The target is DNA-directed RNA polymerase subunit H from Archaea.

Target sequence: MSKKTTDETLTHELIPPHVVLSAEQKAKVLEKYRATETQFPKILATDPALRGLDAKAGDLIQIKRKDFTGEYHYYRMVARDD

Starting nanobody, numbered sequentially along the chain: QVQLQESGGGLVQAGGSLRLSCAASGNTLSLFNMGWYRQAPGKEREFVAAILPDGSTKYADSVKGRFTISRDNAKNTVYLQMNSLKPEDTAVYYCASRDYDYWGQGTQVTVSS

Predicted complex (target, then binder):
């Protein structure tokens, strides 16, 4: 079930910062969470949130969220072709 | 694409305890801000508890001191320990990652007076 609320409306108006991680930073995130590239939720390279960042397939995107639960980072992997 | 499955709901007397579990498949929960939300009949879904990637926790005021959220990374599972249950805690409880819009199907908790 997918539901949008008043919280999401405010978030929609303020796109959270997206940062393309370096290869070294990506490797550290994968190691920290004992994760493989396929275990991350995906984002298309053409997503408006990535405009101007020159993100490429296989890049790990770090997203900063600030909401009622606190401040934290979450991640999406730029989708590979096919 | 993460699949979330809640379990552990049921009928319990006021003052009693239940432990809810949320098992994930597909992705590692330890990198997510994971939360529990609940919806009573005729009411809007409300926030209950969250555990952030760094392990810090947040609770709704109505459950603070009675509920504890935790995560077991080896089992890829998030828990909600519910103590001192009250009839007003009666609801369907959902496990979710709001940042990715992943939601479980929910588990019913009914607290009798």
């Amino acid at each position: 079930m997918s539901k949008k609320t008043t919280d999401e409306t405010l978030t929609h108006e303020l796109i959270p910062p997206h940062v393309v991680l370096s290869a070294e930073q990506k490797a550290k995130v994968l190691e920290k969470y004992r994760a493989t590239e396929t275990q991350f939720p995906k984002i298309l390279a053409t997503d408006p949130a990535l405009r101007g960042l020159d993100a490429k397939a296989g890049d790990l995107i770090q997203i900063k969220r600030k909401d009622f639960t606190g401040e934290y980072h979450y991640y999406r992997m730029v989708a590979r072709d096919d | 694409q993460v699949q979330l499955q809640e379990s552990g709901g049921g009928l319990v007397q006021a003052g009693g305890s239940l432990r809810l579990s949320c098992a994930a498949s597909g992705n590692t929960l330890s990198l997510f801000n994971m939360g529990w939300y609940r919806q009573a009949p005729g009411k809007e879904r409300e926030f209950v508890a969250a555990i952030l990637p760094d392990g810090s926790t947040k609770y709704a005021d109505s459950v603070k001191g009675r509920f504890t959220i935790s995560r077991d990374n080896a089992k890829n599972t998030v828990y909600l320990q519910m103590n001192s249950l009250k009839p007003e805690d009666t609801a369907v409880y959902y496990c979710a990652s709001r940042d990715y819009d992943y939601w479980g199907q929910g588990t019913q908790v009914t607290v009798s007076s």

All structures and effects on binding described here come from computer prediction, and none was measured in a laboratory.

The first mutant combined Leu52Phe in the nanobody's CDR2 with Arg98Gly in CDR3, and it was expected to be a much weaker binder than the starting design. Leu52 had rested against the target's Tyr72, and Arg98 against its Phe68. Glycine leaves no side chain to cover that ring, but the mutant could not be placed reliably on the target, so neither substitution could be singled out.

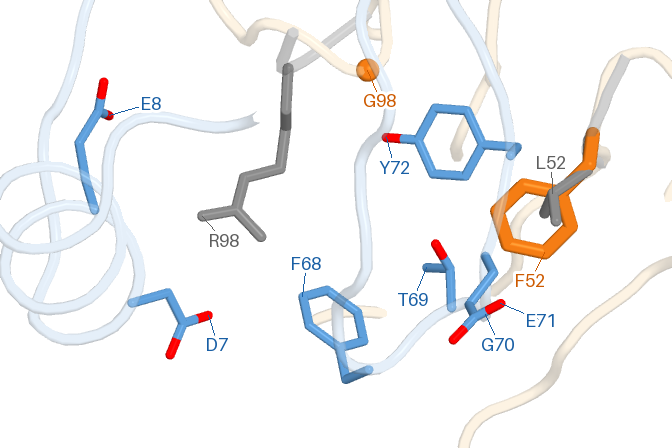
Arg98Gly and Leu52Phe overlaid on the earlier pose near target Phe68, Thr69 and Tyr72, with old side chains gray, new ones orange and target residues blue. Here and below, any dashes link polar atoms that lie close in one sampled model; the description keeps to bonds found in a majority of the models.

Together, Phe32Trp in CDR1, Ala50Gly and Pro53Phe in CDR2, and Asp101Thr in CDR3 were predicted to destabilize the complex severely. Phe32 had lain against the target's Pro41 and Ala50 against its Thr69, while Pro53 and Asp101 had made little contact. Two larger rings might have crowded the interface, though no dependable pose emerged to show it.

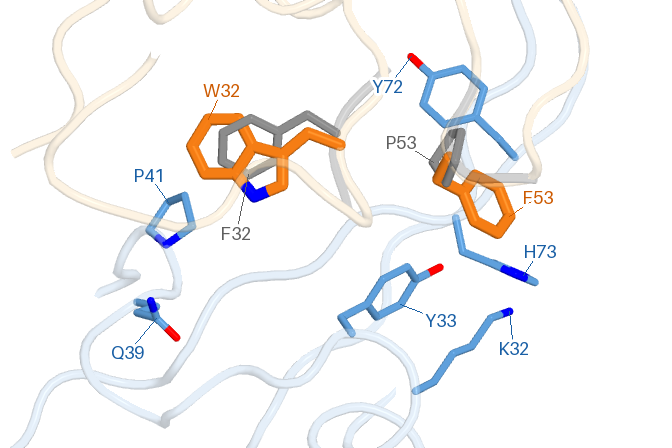
Pro53Phe and Phe32Trp overlaid on the earlier pose near target Tyr33, Pro41 and Tyr72.

Pairing Leu52Pro with Asp99Glu in CDR3 gave what was expected to be a weaker binder. Asp99 had formed a salt bridge with the target's Arg65 and hydrogen bonds to its Tyr72 and Arg76. Glutamate still touched target Arg65 and Tyr74 but lost those bonds, suggesting that the same charge on a longer side chain fit poorly. Pro52 also lost hold of Tyr72, and the binder's Arg98 left Phe68 and sat near the like charge of Arg65.

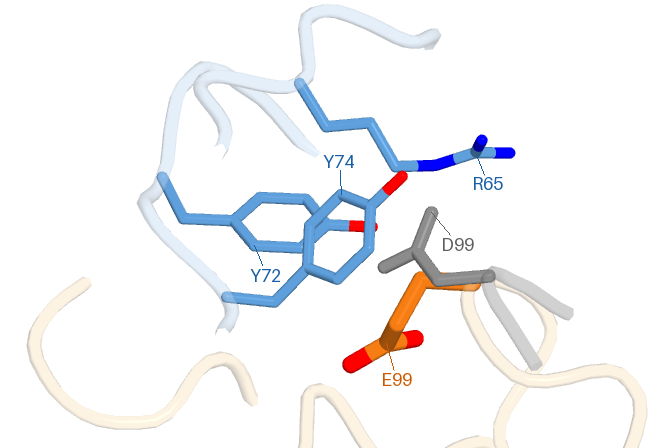
Asp99Glu with target Arg65, Tyr72 and Tyr74.

Arg98Tyr alone was predicted to destabilize the complex greatly. Arginine's contact with the target's Phe68 gave way to an uncertain binding mode. A rigid ring may have been hard to fit where a flexible chain had been, at least with the surrounding loops as they stood.

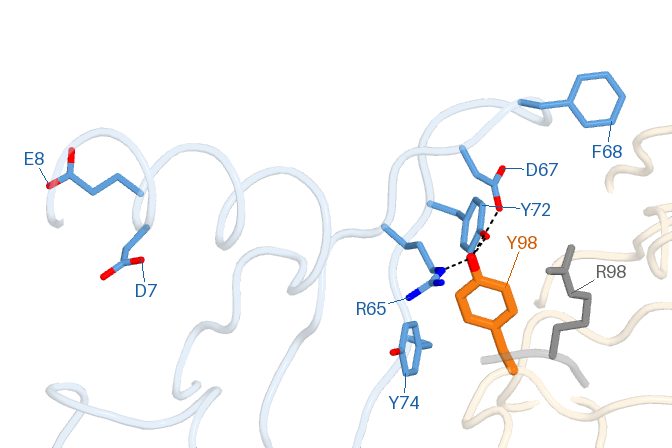
Arg98Tyr near target Arg65, Asp67 and Phe68.

A mutant carrying Asn27Phe, Ser30Asp and Phe32Gln in CDR1, plus Leu52Phe, was expected to bind more weakly. Phenylalanine cannot donate the hydrogen bond that Asn27 had made to the backbone of target Gln39, and glutamine is a more polar partner for target Pro41. Both were plausible costs, but the new contacts could not be established.

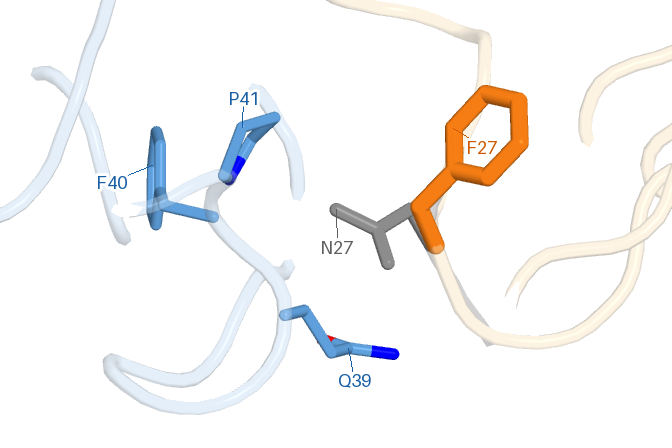
Asn27Phe overlaid on the earlier pose beside target Gln39, Phe40 and Pro41.

Thr28Pro in CDR1 and Arg98His were jointly predicted to stabilize the complex. Pro28 settled against the target's Gln39, which threonine had only grazed, and the backbone of binder Gly26 gained a hydrogen bond to that residue. His98 kept the contact with target Phe68 and added a hydrogen bond to Asp67, while the binder's Asp99 no longer sat close to that like charge. Either substitution could have helped, and both were carried forward in the best design so far.

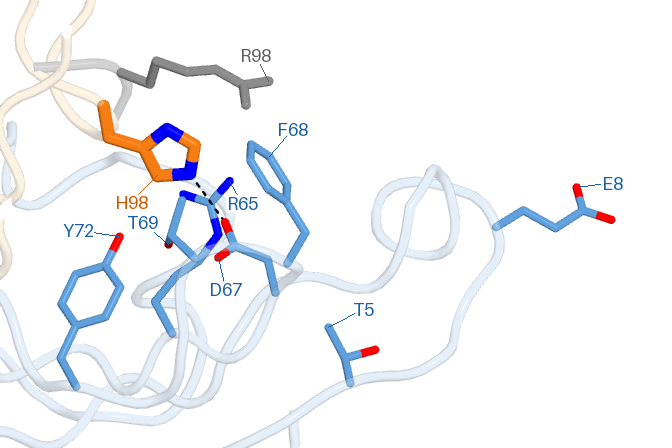
Arg98His with target Arg65, Asp67 and Phe68.

With Pro28Val and, in CDR3, Tyr100Arg, predicted binding was essentially unchanged. Tyr100 had nestled among the target's Pro41, Tyr74 and Arg76 and bonded to the backbone of Tyr75, whereas arginine found no stable partner. New contacts may have compensated: Val28 reached target Ala35, and the binder's Phe32 and Asp101 engaged Tyr74. Neither substitution was kept.

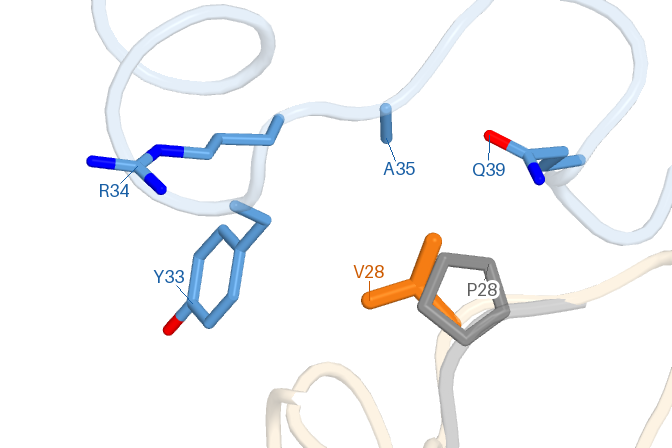
Pro28Val beside target Ala35 and Gln39.

Leu29Val in CDR1, together with His98Tyr, was expected to make a much weaker binder than the best design so far. Position 29 had no lasting contact with the target before or after. Tyr98 lost histidine's hydrogen bond to target Asp67 and only brushed Phe68, which made it the likelier cause.

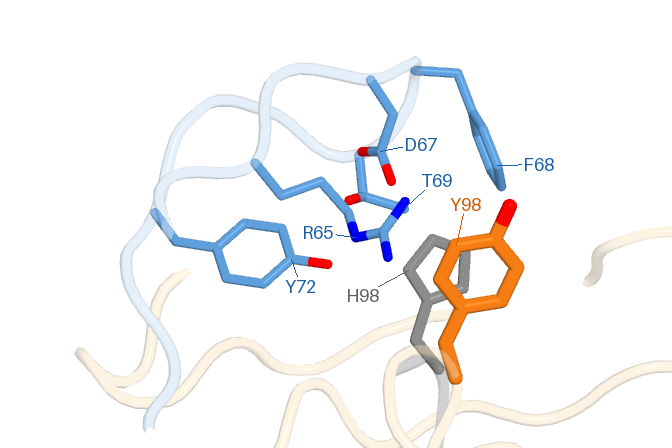
His98Tyr near target Asp67, Phe68 and Tyr72.

The combination of Asn27Ile, Pro28Ser, Asp99Leu and Tyr100His was predicted to be strongly destabilizing. It altered both the CDR1 residues holding target Gln39 and the CDR3 residues around target Tyr74. Leucine cannot replace aspartate's salt bridge to Arg65, although without a trustworthy pose the loss could not be traced to one position.

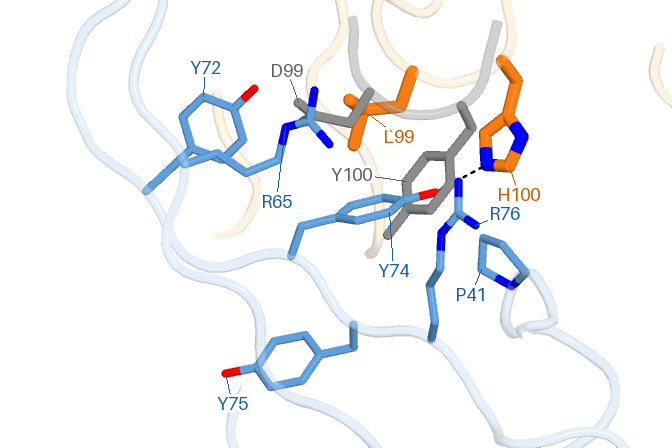
Asp99Leu and Tyr100His among target Pro41, Arg65, Tyr74 and Arg76.

Phe32Asp with Asp99Glu was expected to produce a far weaker binder. The first put a charge where a hydrophobic ring had met the target's Pro41, and the second again lengthened the acid that paired with its Arg65. Either might have disrupted the fit, and the model found no convincing way to dock the mutant.

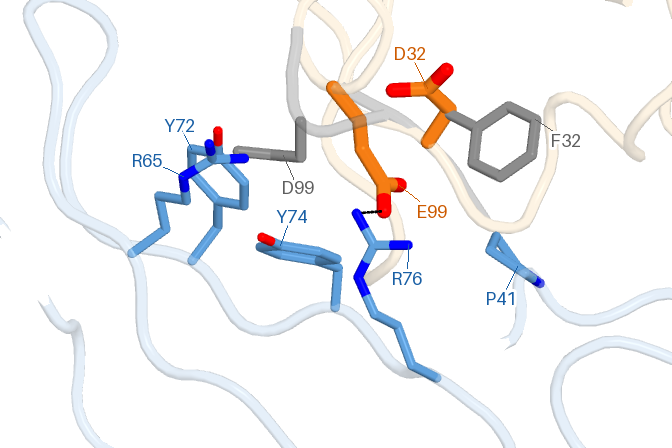
Asp99Glu and Phe32Asp near target Pro41, Arg65 and Tyr72.

Leu29Val and His98Tyr returned alongside Leu52Tyr and Pro53Met, and this mutant was expected to be a stronger binder than the best design so far. Tyr52 stayed against the target's Tyr72 and added hydrogen bonds to Thr69. Met53 reached target Tyr33 and Tyr75, whose rings suit a long, pliable hydrophobic chain. The binder's Asn33 traded its hydrogen bonds to Thr69 and Tyr72 for one to the backbone of His73.

Val29 and Tyr98 made little or no contact. Since that pair had fared badly by itself, the two CDR2 substitutions together accounted for the turnaround, perhaps by reseating the nanobody so that position 98 mattered less. All four were carried forward.

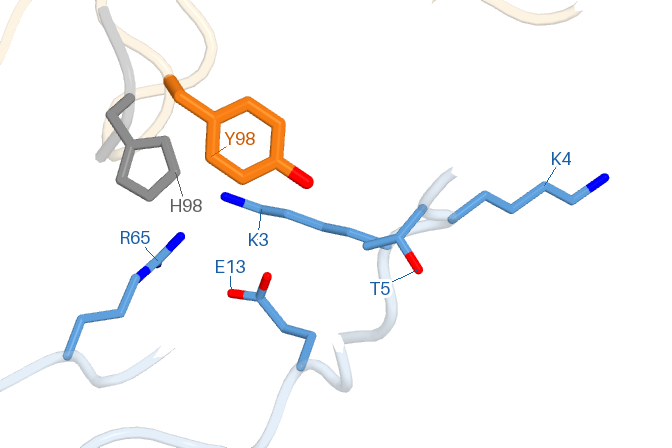
His98Tyr, with the old binder overlaid on the new pose, near target Lys4, Glu13 and Arg65.

On its own, Phe32Leu was predicted to stabilize the complex further, making this the best design so far. Leucine preserved the hydrophobic contact with the target's Pro41, while the binder's Asn27 gained contact with that proline and Asp99 with target Tyr72. The smaller side chain may have let both loops settle closer.

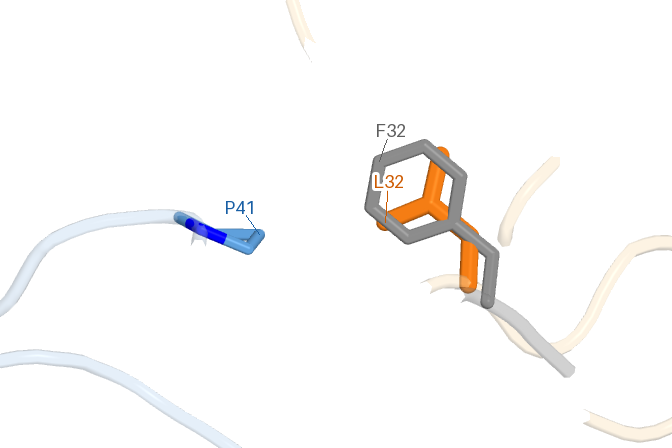
Phe32Leu against target Pro41.

A much weaker binder was expected from Pro28Ser, Ser30Arg, Tyr52Gln and Asp99Phe together. Pro28 had leaned on the target's Gln39, Tyr52 on its Thr69 and Tyr72, and Asp99 had paired with its Arg65. Phenylalanine offers no charge for that pairing, but the mutant's placement was too uncertain to reveal which change mattered.

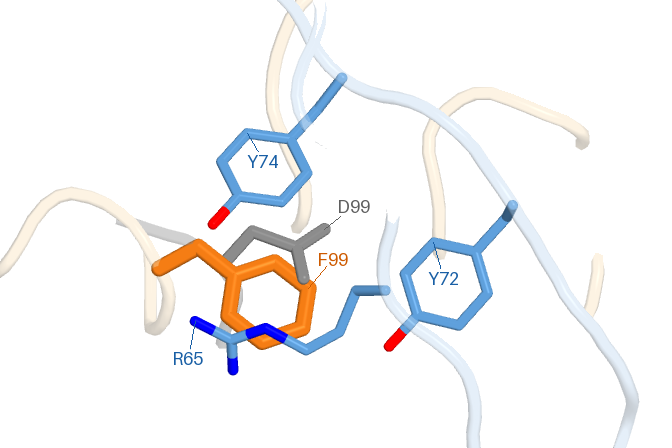
Asp99Phe near target Arg65, Tyr72 and Tyr74.

The single substitution Tyr52Ile left the predicted stability of the complex about the same. Isoleucine gave up the hydrogen bond to the target's Thr69 but still covered its Tyr72, and the binder's Tyr98 gained contact with target Arg65. Hydrophobic packing therefore seemed more important here than the hydroxyl group. Tyr52 was retained.

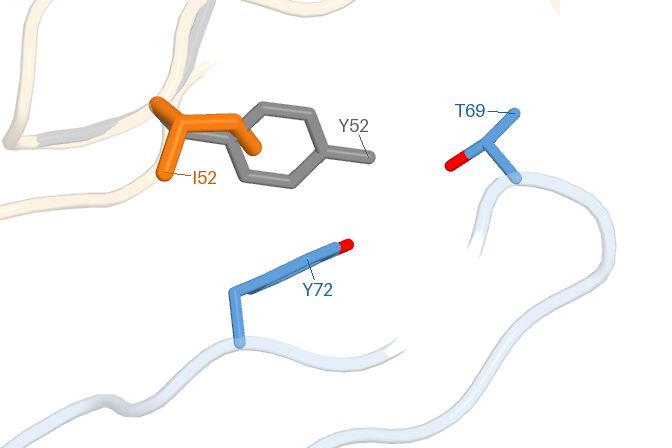
Tyr52Ile beside target Thr69 and Tyr72.

Asp99Trp and Tyr100Leu were predicted to destabilize the complex sharply. Trp99 touched the target's Tyr74 but lost the salt bridge to Arg65 and the hydrogen bond to Tyr72. Leu100 kept only target Pro41 from tyrosine's broad footprint. Hydrophobic bulk apparently could not stand in for these specific interactions.

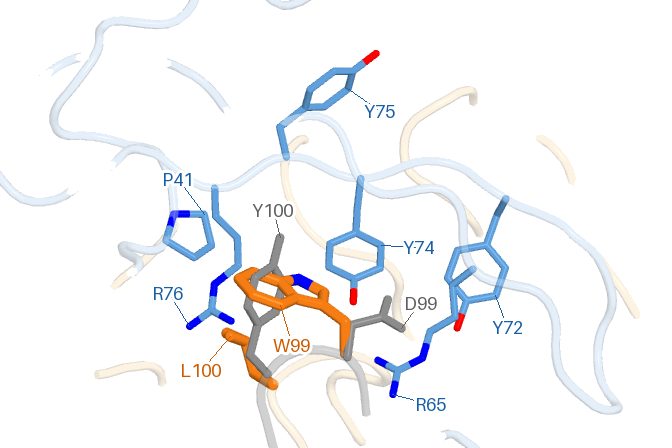
Asp99Trp and Tyr100Leu among target Pro41, Arg65, Tyr72 and Tyr74.

The mutant with Asn33Ser in CDR1 and Tyr52Lys was expected to be a far weaker binder. Serine, shorter than asparagine, lost the hydrogen bond to the backbone of target His73 and only skimmed Tyr72. Lys52 still lay along Tyr72 but made no bond to Thr69. The nanobody shifted, and its Asp99 and Tyr100 lost contact with target Tyr72 and Tyr74 respectively, suggesting that one or both replaced residues had helped position CDR3.

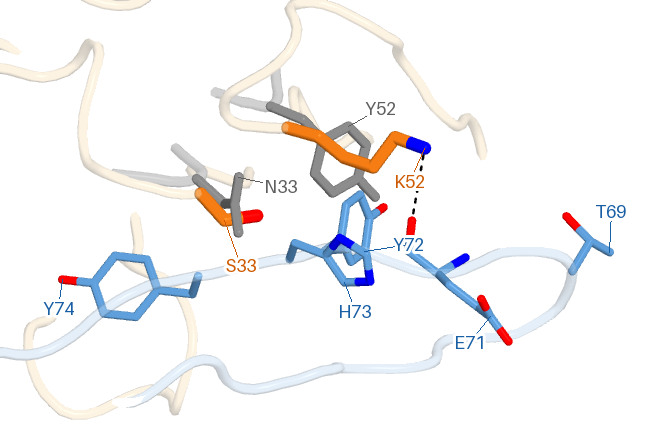
Tyr52Lys and Asn33Ser near target Thr69, Tyr72 and His73.

The best design overall was the one completed by Phe32Leu, which also carried Thr28Pro, Leu29Val, Leu52Tyr, Pro53Met and Arg98Tyr. It was expected to be a much stronger binder than the starting nanobody, and its interface was modelled with confidence.

Final sequence: QVQLQESGGGLVQAGGSLRLSCAASGNPVSLLNMGWYRQAPGKEREFVAAIYMDGSTKYADSVKGRFTISRDNAKNTVYLQMNSLKPEDTAVYYCASYDYDYWGQGTQVTVSS

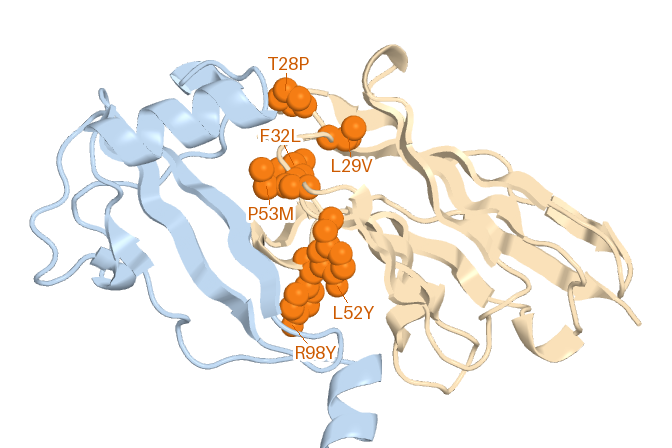
The whole final complex, with the target pale blue, the binder pale orange and side chains that differ from the start as orange spheres.

Against this target, the predictions favored a short acid at binder position 99, pairing with Arg65 and bonding to Tyr72 on the target's strands. Every mutant that replaced Asp99 fared worse, even with glutamate, though all carried other substitutions. Beside it, Tyr100 spanned target Pro41, Tyr74 and Arg76, but its loss was tolerated in one combination. Position 98 depended on context, with tyrosine acceptable only after CDR2 had changed.

In CDR2, the predictions favored a bulky, uncharged residue at 52, either tyrosine or isoleucine, over target Tyr72, together with Met53 reaching target Tyr33 and Tyr75. The binder's framework Phe47 and CDR2 Lys58 supported the target loop around Thr69. In CDR1, leucine was preferred to phenylalanine at 32 against target Pro41. Binder Asn27 and Asn33 supplied hydrogen bonds to the target's backbone, while Pro28 and Leu31 covered the region around its Gln39.

The changes to avoid, judging mostly from combined substitutions, were replacing Asp99, shortening Asn33, placing a polar or larger side chain at 32, and putting proline or lysine at 52.